Engineer: What surface of the target does the binder cover?

Analyst: The target is a thioredoxin family protein from Actinomycetes, possibly a single domain of it. The binder, a nanobody, lies across strand residues and neighbouring loops and reaches a short helix. The structures and binding effects we discuss may be plausible, but they are computed, not measured.

Engineer: The target sequence is: MVQVLVLYFASCPNWPEAGRRVRHALDQVGHPETAVTFVPVETDAEAAALGLRGSPTITVDGEDLFPAVLPPAGLSCRIYPTTSGPAGVPDLPDLIAALRERARR

The starting nanobody, numbered sequentially rather than by an antibody scheme, is: EVQLVESGGGLVQTGDSLRLSCAASGSDVDSNITAWFRQAPGKQRELVARVTPSGKINYADFAKVRFTISRDTAKQTVYLQMSSLRPEDTAVYYCAVFDSGKLYWGQGTQVTVSS

Backbone model:
């Protein structure tokens, strides 16, 4: 069973949109049954233990979905490179591509 | 293999207390973050409480006054003491262990609070 988590720090505002896009991407790649689990993270010790590398962090089976842009663990607001410039959440096409690449494994 | 088995759920009335138990095997309760989550019908699964290996505890806002997480590491068991239960606490309650970056879940125990 594939496990998808959205790890987040509540003071960073982008986690609800990240969740919506991840849900949309999972539906498009043929996994409507896969739940998206939101995991709040509130302290630096928790961020290190849970693998929050800026909020939001999206993991699949315990691995960061975007390892090429992996910031240090911490309670910062994460920036994703996109074709439209830096953003607080990945673009939907990038999420779809990343999830499809994971599925080939 | 990590296995988590929840128990202690049931039908209760507003204002009642319940104690949930979670028996863990295959993962060391005192070496991993352990937690309770809940999922009400039609809602997302949400954190209720968690405890770190060092014993630090975090509660969701709705749980901070009324619920207590604890563990007995000798018995490899995690507990959730719930008091002053309300109809909005009606949900399936899941024990969870964060081990190697993954959440492991039990099958859940139903808590139903009637008005």
């Amino acid at each position: 069973m594939v496990q998808v988590l959205v790890l987040y720090f509540a003071s960073c505002p982008n986690w609800p949109e990240a969740g919506r896009r991840v849900r949309h991407a999972l539906d498009q790649v043929g996994h409507p049954e896969t739940a998206v689990t939101f995991v709040p993270v509130e302290t630096d010790a928790e961020a290190a233990a849970l693998g929050l590398r800026g909020s939001p962090t999206i993991t699949v089976d315990g691995e960061d979905l975007f390892p090429a842009v992996l910031p240090p663990a911490g309670l910062s607001c994460r920036i994703y490179p996109t074709t439209s410039g830096p953003a607080g959440v990945p673009d939907l096409p990038d999420l779809i591509a990343a999830l499809r690449e994971r599925a080939r494994r | 293999e990590v296995q988590l088995v929840e128990s202690g759920g049931g039908l209760v009335q507003t204002g009642d207390s319940l104690r949930l138990s979670c028996a863990a095997s295959g993962s060391d309760v005192d070496s991993n973050i352990t937690a309770w989550f809940r999922q009400a019908p039609g809602k997302q699964r949400e954190l209720v409480a968690r405890v770190t290996p060092s014993g630090k505890i975090n509660y969701a806002d709705f749980a901070k006054v009324r619920f207590t997480i604890s563990r007995d590491t000798a018995k490899q068991t995690v507990y959730l003491q719930m008091s002053s239960l309300r109809p909005e606490d009606t949900a399936v309650y899941y024990c969870a262990v964060f081990d190697s970056g993954k959440l492991y879940w039990g099958q859940g125990t139903q808590v139903t609070v009637s008005s």

Each step edits the incumbent, the best design so far, and is compared with it. What happens with asparagine 58 to tyrosine in CDR2 and glycine 101 to tyrosine in CDR3?

Analyst: Computed binding goes up, and this becomes the incumbent. Position 58 trades a hydrogen bond to target Glu42 for packing against Pro40 and Glu42. Gly101 only grazed the target, whereas Tyr101 covers its Ala49, Leu50, Gly51 and Gly62. Glycines leave room for a flat ring to approach the backbone, though either edit could supply the gain.

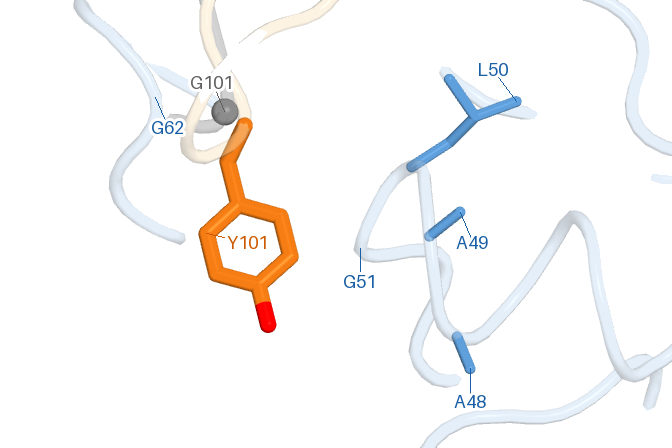
Glycine 101 to tyrosine near target Ala49, Leu50, Gly51 and Gly62, with the old side chain gray, the new one orange and target residues blue. These views use one predicted model apiece and draw its polar contacts as dashes; the text follows the consensus of the predictions, so the two can differ.

Engineer: What about arginine 50 to tyrosine with tyrosine 58 to methionine, both in CDR2?

Analyst: Predicted affinity is far lower. Arg50 makes a salt bridge with target Glu46 and a hydrogen bond to the Pro40 backbone. Tyr50 hydrogen bonds to both but carries no charge, and the pose shifts. Met58 keeps its predecessor's contacts, so I suspect the lost salt bridge.

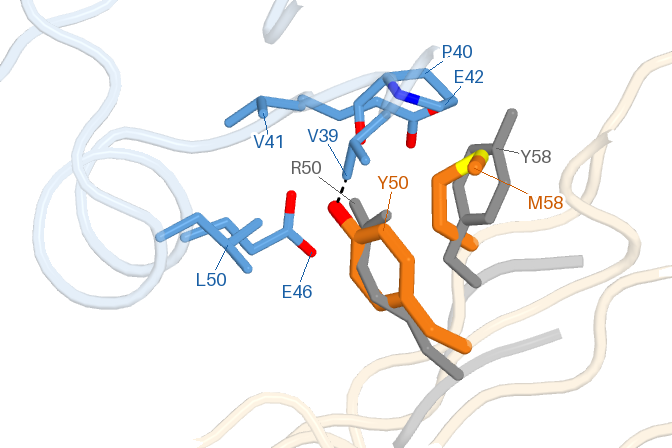
Arginine 50 to tyrosine and tyrosine 58 to methionine, near target Pro40, Glu42 and Glu46.

Engineer: And arginine 50 to glutamine with tyrosine 101 to leucine?

Analyst: That underperforms badly in silico, and no reliable pose emerges. It removes both the charge facing target Glu46 and the ring over Leu50, so I can't divide the blame.

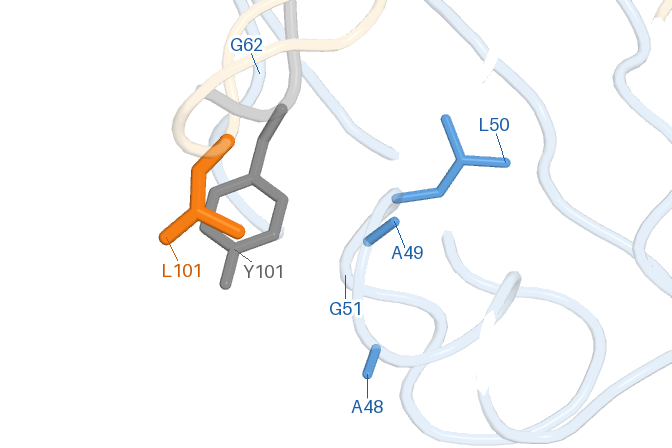
Tyrosine 101 to leucine, near target Ala49, Leu50 and Gly62.

Engineer: Within CDR3, how about phenylalanine 98 to threonine and lysine 102 to glycine?

Analyst: Computed binding goes down sharply, leaving the placement uncertain. In the incumbent, Phe98 rests on target Val39 and Leu50, and Lys102 on Asp61. Threonine offers much less hydrophobic surface and glycine may loosen the loop; either could matter.

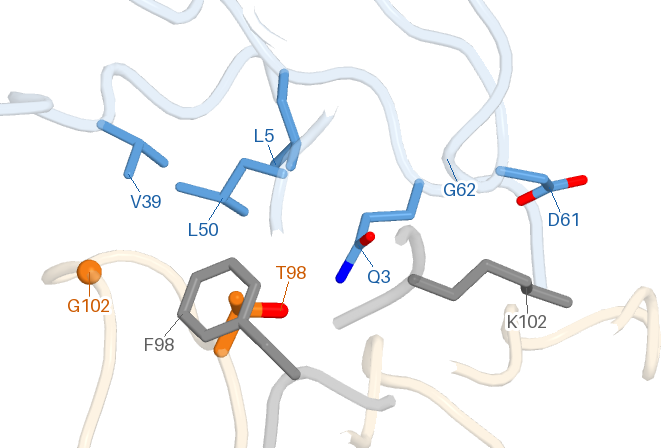
Phenylalanine 98 to threonine and lysine 102 to glycine, near target Val39, Leu50 and Asp61.

Engineer: Suppose we take isoleucine 33 to asparagine in CDR1, and tyrosine 101 to glycine.

Analyst: It is predicted to bind more weakly. Asn33 still meets target Leu50, now joined by the binder's Arg50, but a polar amide is a less natural partner for leucine. Gly101 merely brushes target Gly62. Losing the ring's coverage probably contributes.

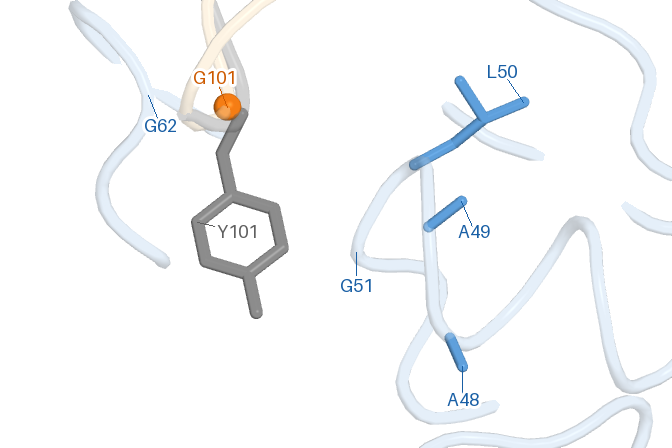
Tyrosine 101 to glycine, near target Ala49, Leu50, Gly51 and Gly62.

Engineer: What of threonine 34 to serine in CDR1 with lysine 56 to glutamine in CDR2?

Analyst: The pair outperforms the incumbent in silico and is carried forward. Neither residue at 34 has a lasting target contact. Lys56 leaned on target Thr43, while Gln56 only skims Thr43, Ala45 and Glu46. These contacts don't explain the gain.

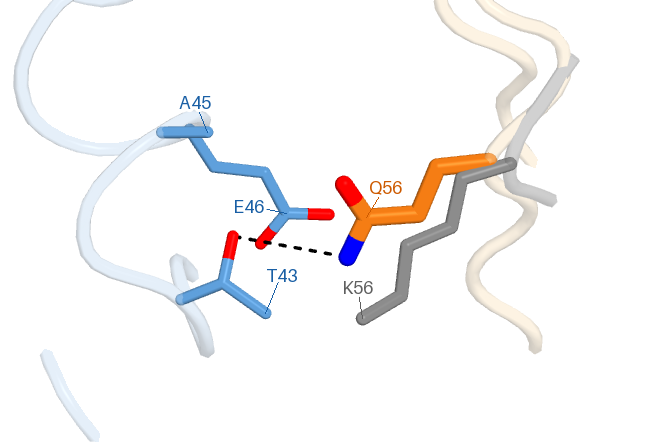
Lysine 56 to glutamine, near target Thr43, Ala45 and Glu46.

Engineer: And isoleucine 33 to tyrosine, alone?

Analyst: Predicted affinity is much lower. Tyr33 keeps the contact with target Leu50 and adds Glu46, which the binder's Thr52 now touches too. More contact need not mean a better fit: the ring may crowd the glutamate that pairs with the binder's Arg50.

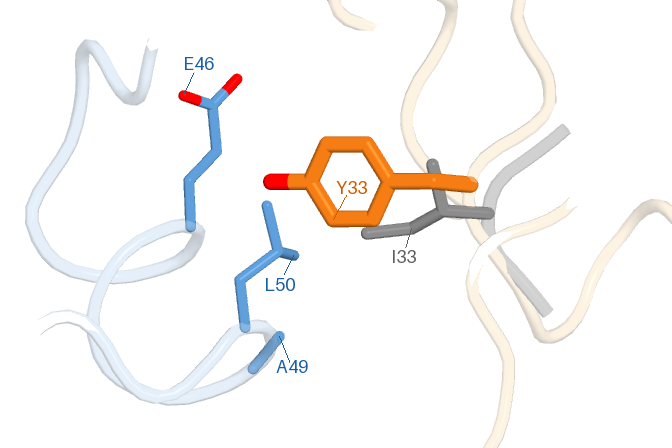
Isoleucine 33 to tyrosine, near target Glu46, Ala49 and Leu50.

Engineer: How does phenylalanine 98 to threonine fare with leucine 103 to glutamate, also in CDR3?

Analyst: It is predicted to bind far more weakly, with no trustworthy pose. Phe98 was against target Leu50, and the Leu103 backbone hydrogen bonded to Gln3. The pair strips away an aromatic ring and brings charge near target Leu5, both plausible costs.

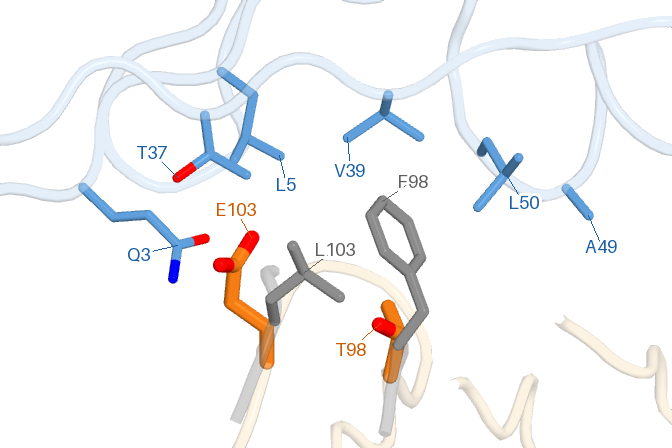
Leucine 103 to glutamate and phenylalanine 98 to threonine, laid onto the earlier design's pose near target Gln3, Leu5 and Leu50.

Engineer: What does tyrosine 101 to leucine do by itself?

Analyst: Computed binding goes down. Leu101 retains target Leu50 and Gly62 but misses Ala49 and Gly51. This edit is isolated, so it suggests that hydrophobicity alone is insufficient and that tyrosine's shape and reach count.

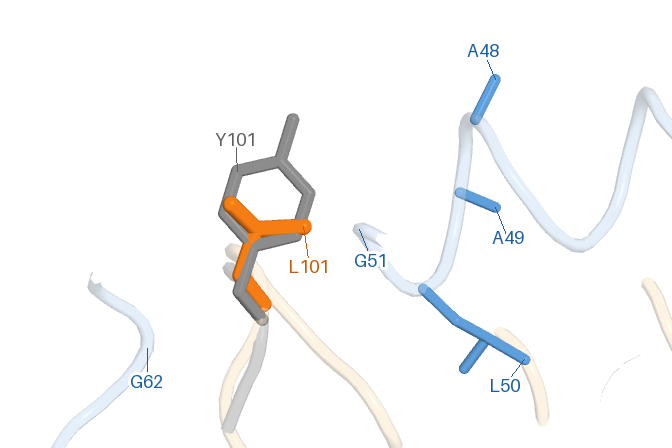
Tyrosine 101 to leucine, beside target Ala49, Leu50, Gly51 and Gly62.

Engineer: Next, arginine 50 to lysine with leucine 103 to alanine?

Analyst: Predicted affinity is about the same, so the incumbent stays. Lys50 preserves the salt bridge to target Glu46 and the hydrogen bond to the Pro40 backbone. Ala103 still bonds to target Gln3, since that uses its main chain. The binder's Ile33 and Thr52 also pick up Glu46. Either positive side chain appears workable at 50.

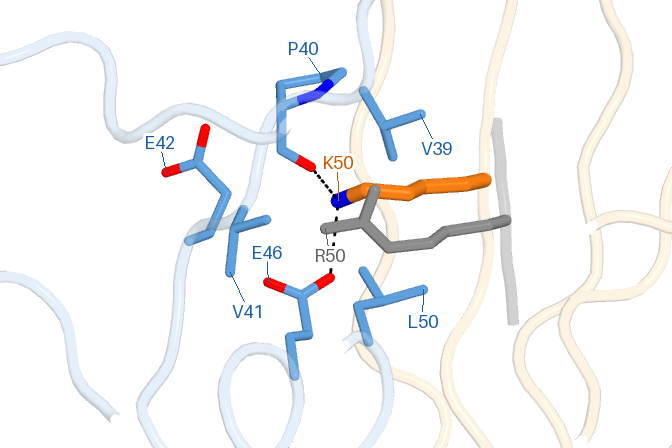
Arginine 50 to lysine, near target Pro40 and Glu46.

Engineer: And phenylalanine 98 to leucine?

Analyst: It underperforms in silico. Leu98 still touches target Leu50, but the binder's Tyr101 loses its packing on target Ala49. The ring at 98 may both fill space and help position the rest of CDR3.

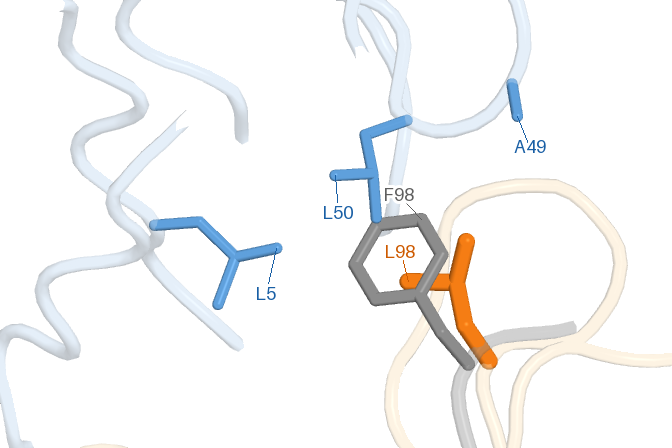
Phenylalanine 98 to leucine, near target Leu5, Ala49 and Leu50.

Engineer: What follows from isoleucine 33 to asparagine with tyrosine 101 to tryptophan?

Analyst: Computed binding goes down steeply, and the complex can't be modelled with confidence. Both original residues touch target Leu50. Tryptophan may be too bulky there, but the polar residue at 33 confounds that reading.

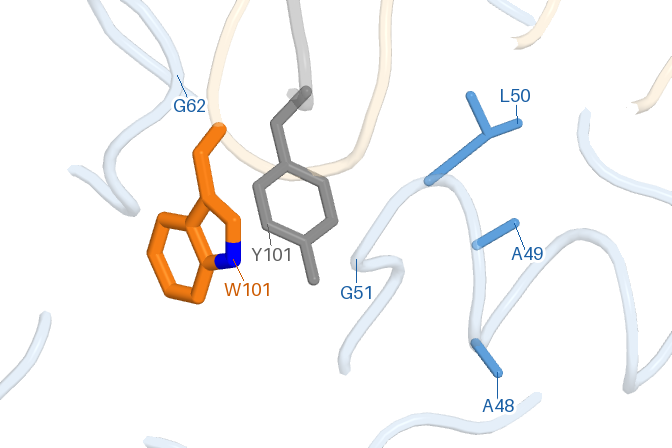
Tyrosine 101 to tryptophan, near target Ala49, Leu50 and Gly62.

Engineer: How about tyrosine 101 to proline with leucine 103 to alanine?

Analyst: Predicted affinity is far lower, without a dependable pose. Ala103 kept its bond to target Gln3 when paired with Lys50, so proline is the likelier cause. It gives up the ring over target Ala49 to Gly51 and constrains the loop's backbone.

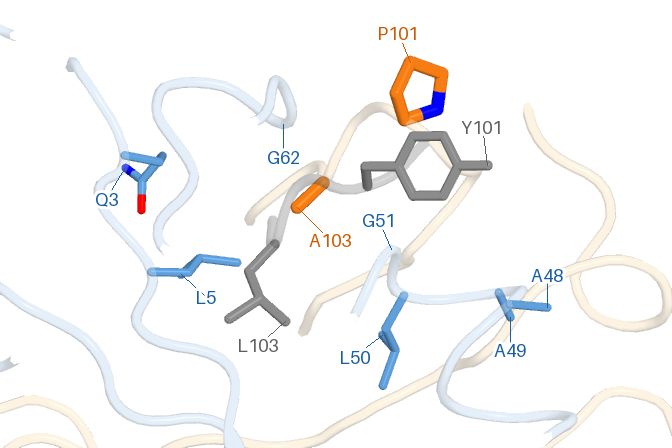
Tyrosine 101 to proline and leucine 103 to alanine, near target Gln3, Leu5, Leu50 and Gly62.

Engineer: And glutamine 56 to threonine with tyrosine 101 to serine?

Analyst: This variant is predicted to bind much more weakly. Position 56 had only faint contacts, and Thr56 keeps just the one with target Glu46. Ser101 hardly reaches target Gly62 and loses the rest, probably the larger cost. A hydroxyl seems no substitute for the ring.

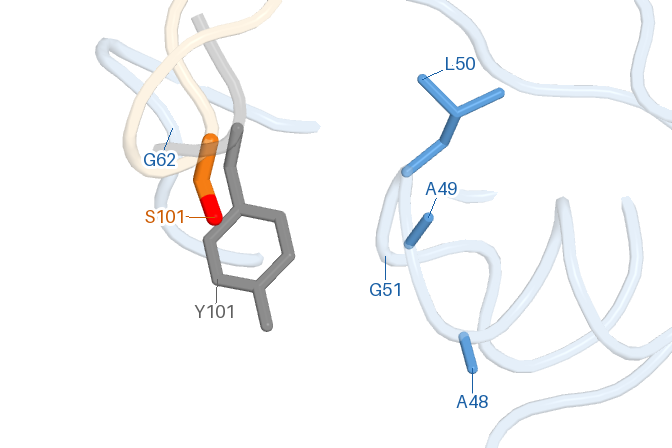
Tyrosine 101 to serine, near target Ala49, Leu50, Gly51 and Gly62.

Engineer: What does leucine 103 to lysine do alone?

Analyst: It underperforms severely in silico, and its placement is unresolved. Leu103 hydrogen bonds to target Gln3 through its backbone, which lysine could also do. I infer that the side chain is the trouble, with a charge ill suited to the area around target Leu5.

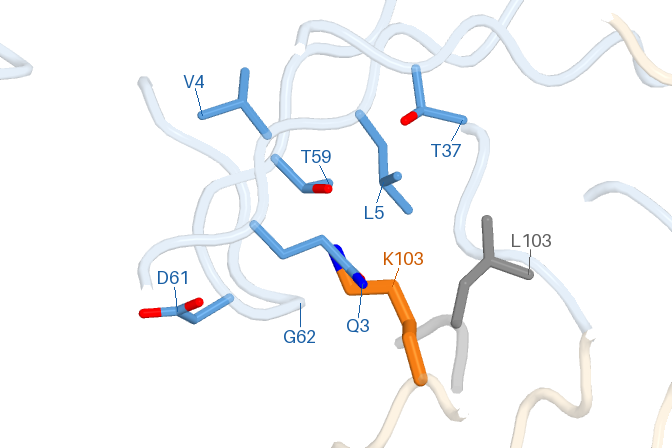
Leucine 103 to lysine, laid onto the earlier design's pose near target Gln3, Leu5, Thr37 and Asp61.

Engineer: And leucine 103 to isoleucine?

Analyst: Predicted affinity is higher, making this the incumbent. Ile103 keeps the backbone bond to target Gln3 and packs against Leu5, a contact Leu103 had at the start but no longer made. Branching nearer the backbone may fit this hydrophobic spot better and favor an extended chain.

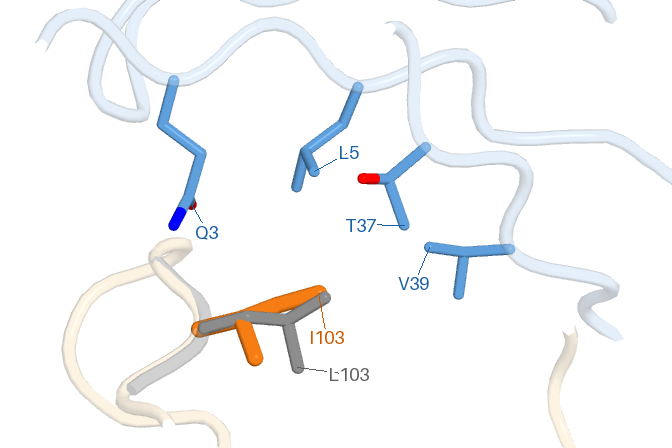
Leucine 103 to isoleucine, near target Gln3, Leu5, Thr37 and Val39.

Engineer: What about tyrosine 58 to histidine with phenylalanine 98 to tyrosine?

Analyst: The design is predicted to bind more tightly, and both edits are kept. His58 holds target Glu42 but lets go of Pro40, while Tyr98 stays on Val39 and Leu50. Around them, the binder's Ile33 moves from target Leu50 to Ala45 and Glu46. Arg50 loses its bond to target Pro40 and packs against Glu46, keeping the salt bridge. Tyr101 no longer packs on target Ala49, though their backbones hydrogen bond. The interface may be settling into a better fit, but neither edit can claim the credit alone.

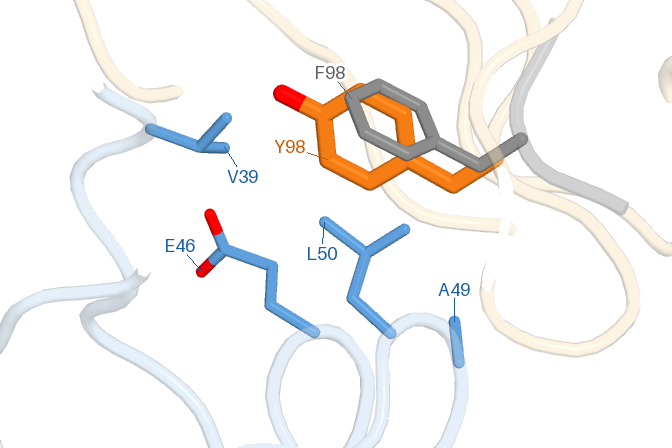
Phenylalanine 98 to tyrosine, near target Val39, Glu46, Ala49 and Leu50.

Engineer: And tyrosine 98 to tryptophan with tyrosine 101 to tryptophan?

Analyst: Computed binding goes down drastically, and no convincing pose remains. Both tyrosines lie against target Leu50, so two larger rings may compete for space and disturb the backbone bond to Ala49.

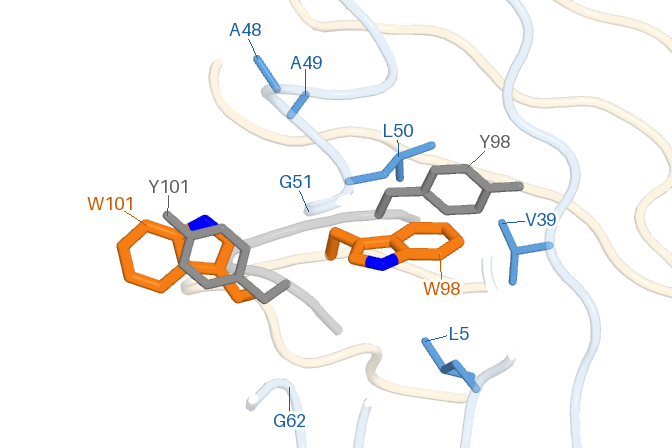
Tyrosine 98 to tryptophan and tyrosine 101 to tryptophan, near target Val39, Ala49, Leu50 and Gly62.

Engineer: Which design comes out best overall?

Analyst: The one carrying Ser34, Gln56, His58, Tyr98, Tyr101 and Ile103. Its predicted affinity is far higher than the starting design's, and its interface is modelled with confidence. Its sequence is: EVQLVESGGGLVQTGDSLRLSCAASGSDVDSNISAWFRQAPGKQRELVARVTPSGQIHYADFAKVRFTISRDTAKQTVYLQMSSLRPEDTAVYYCAVYDSYKIYWGQGTQVTVSS

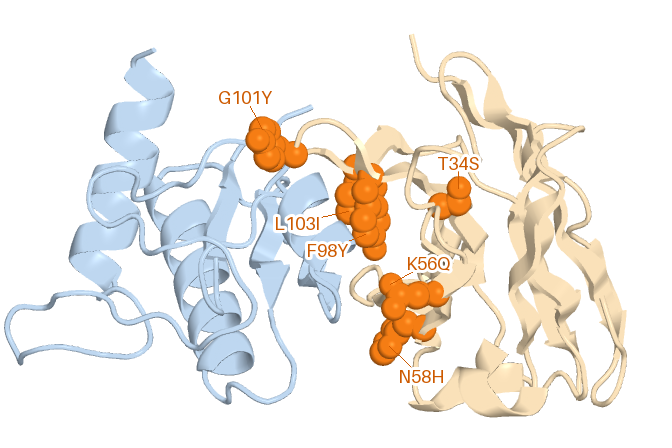
The final complex, with the target pale blue, the binder pale orange and side chains that differ from the start as orange spheres.

Engineer: So what does this target want from a binder?

Analyst: The predictions favor single aromatic rings around target Leu50: tyrosine or phenylalanine at binder position 98, also meeting Val39, and tyrosine at 101, reaching Gly51 and Gly62. They favor arginine or lysine at 50 opposite target Glu46, with isoleucine nearby at 33. At 103 they prefer isoleucine, against target Leu5 and Val39, with its backbone bonded to Gln3.

The binder's His58 and Lys102 meet target Glu42 and Asp61. Its framework residues Gln44, Leu47 and Trp105 rest on target Phe38, Pro40 and Thr37, though their preferences are untested.

The predictions argue against tyrosine at 33, lysine at 103, and leucine at 98 or 101. From combined edits only, they also caution against losing the charge at 50, glutamate at 103, small residues or tryptophan at 98 or 101, and proline at 101.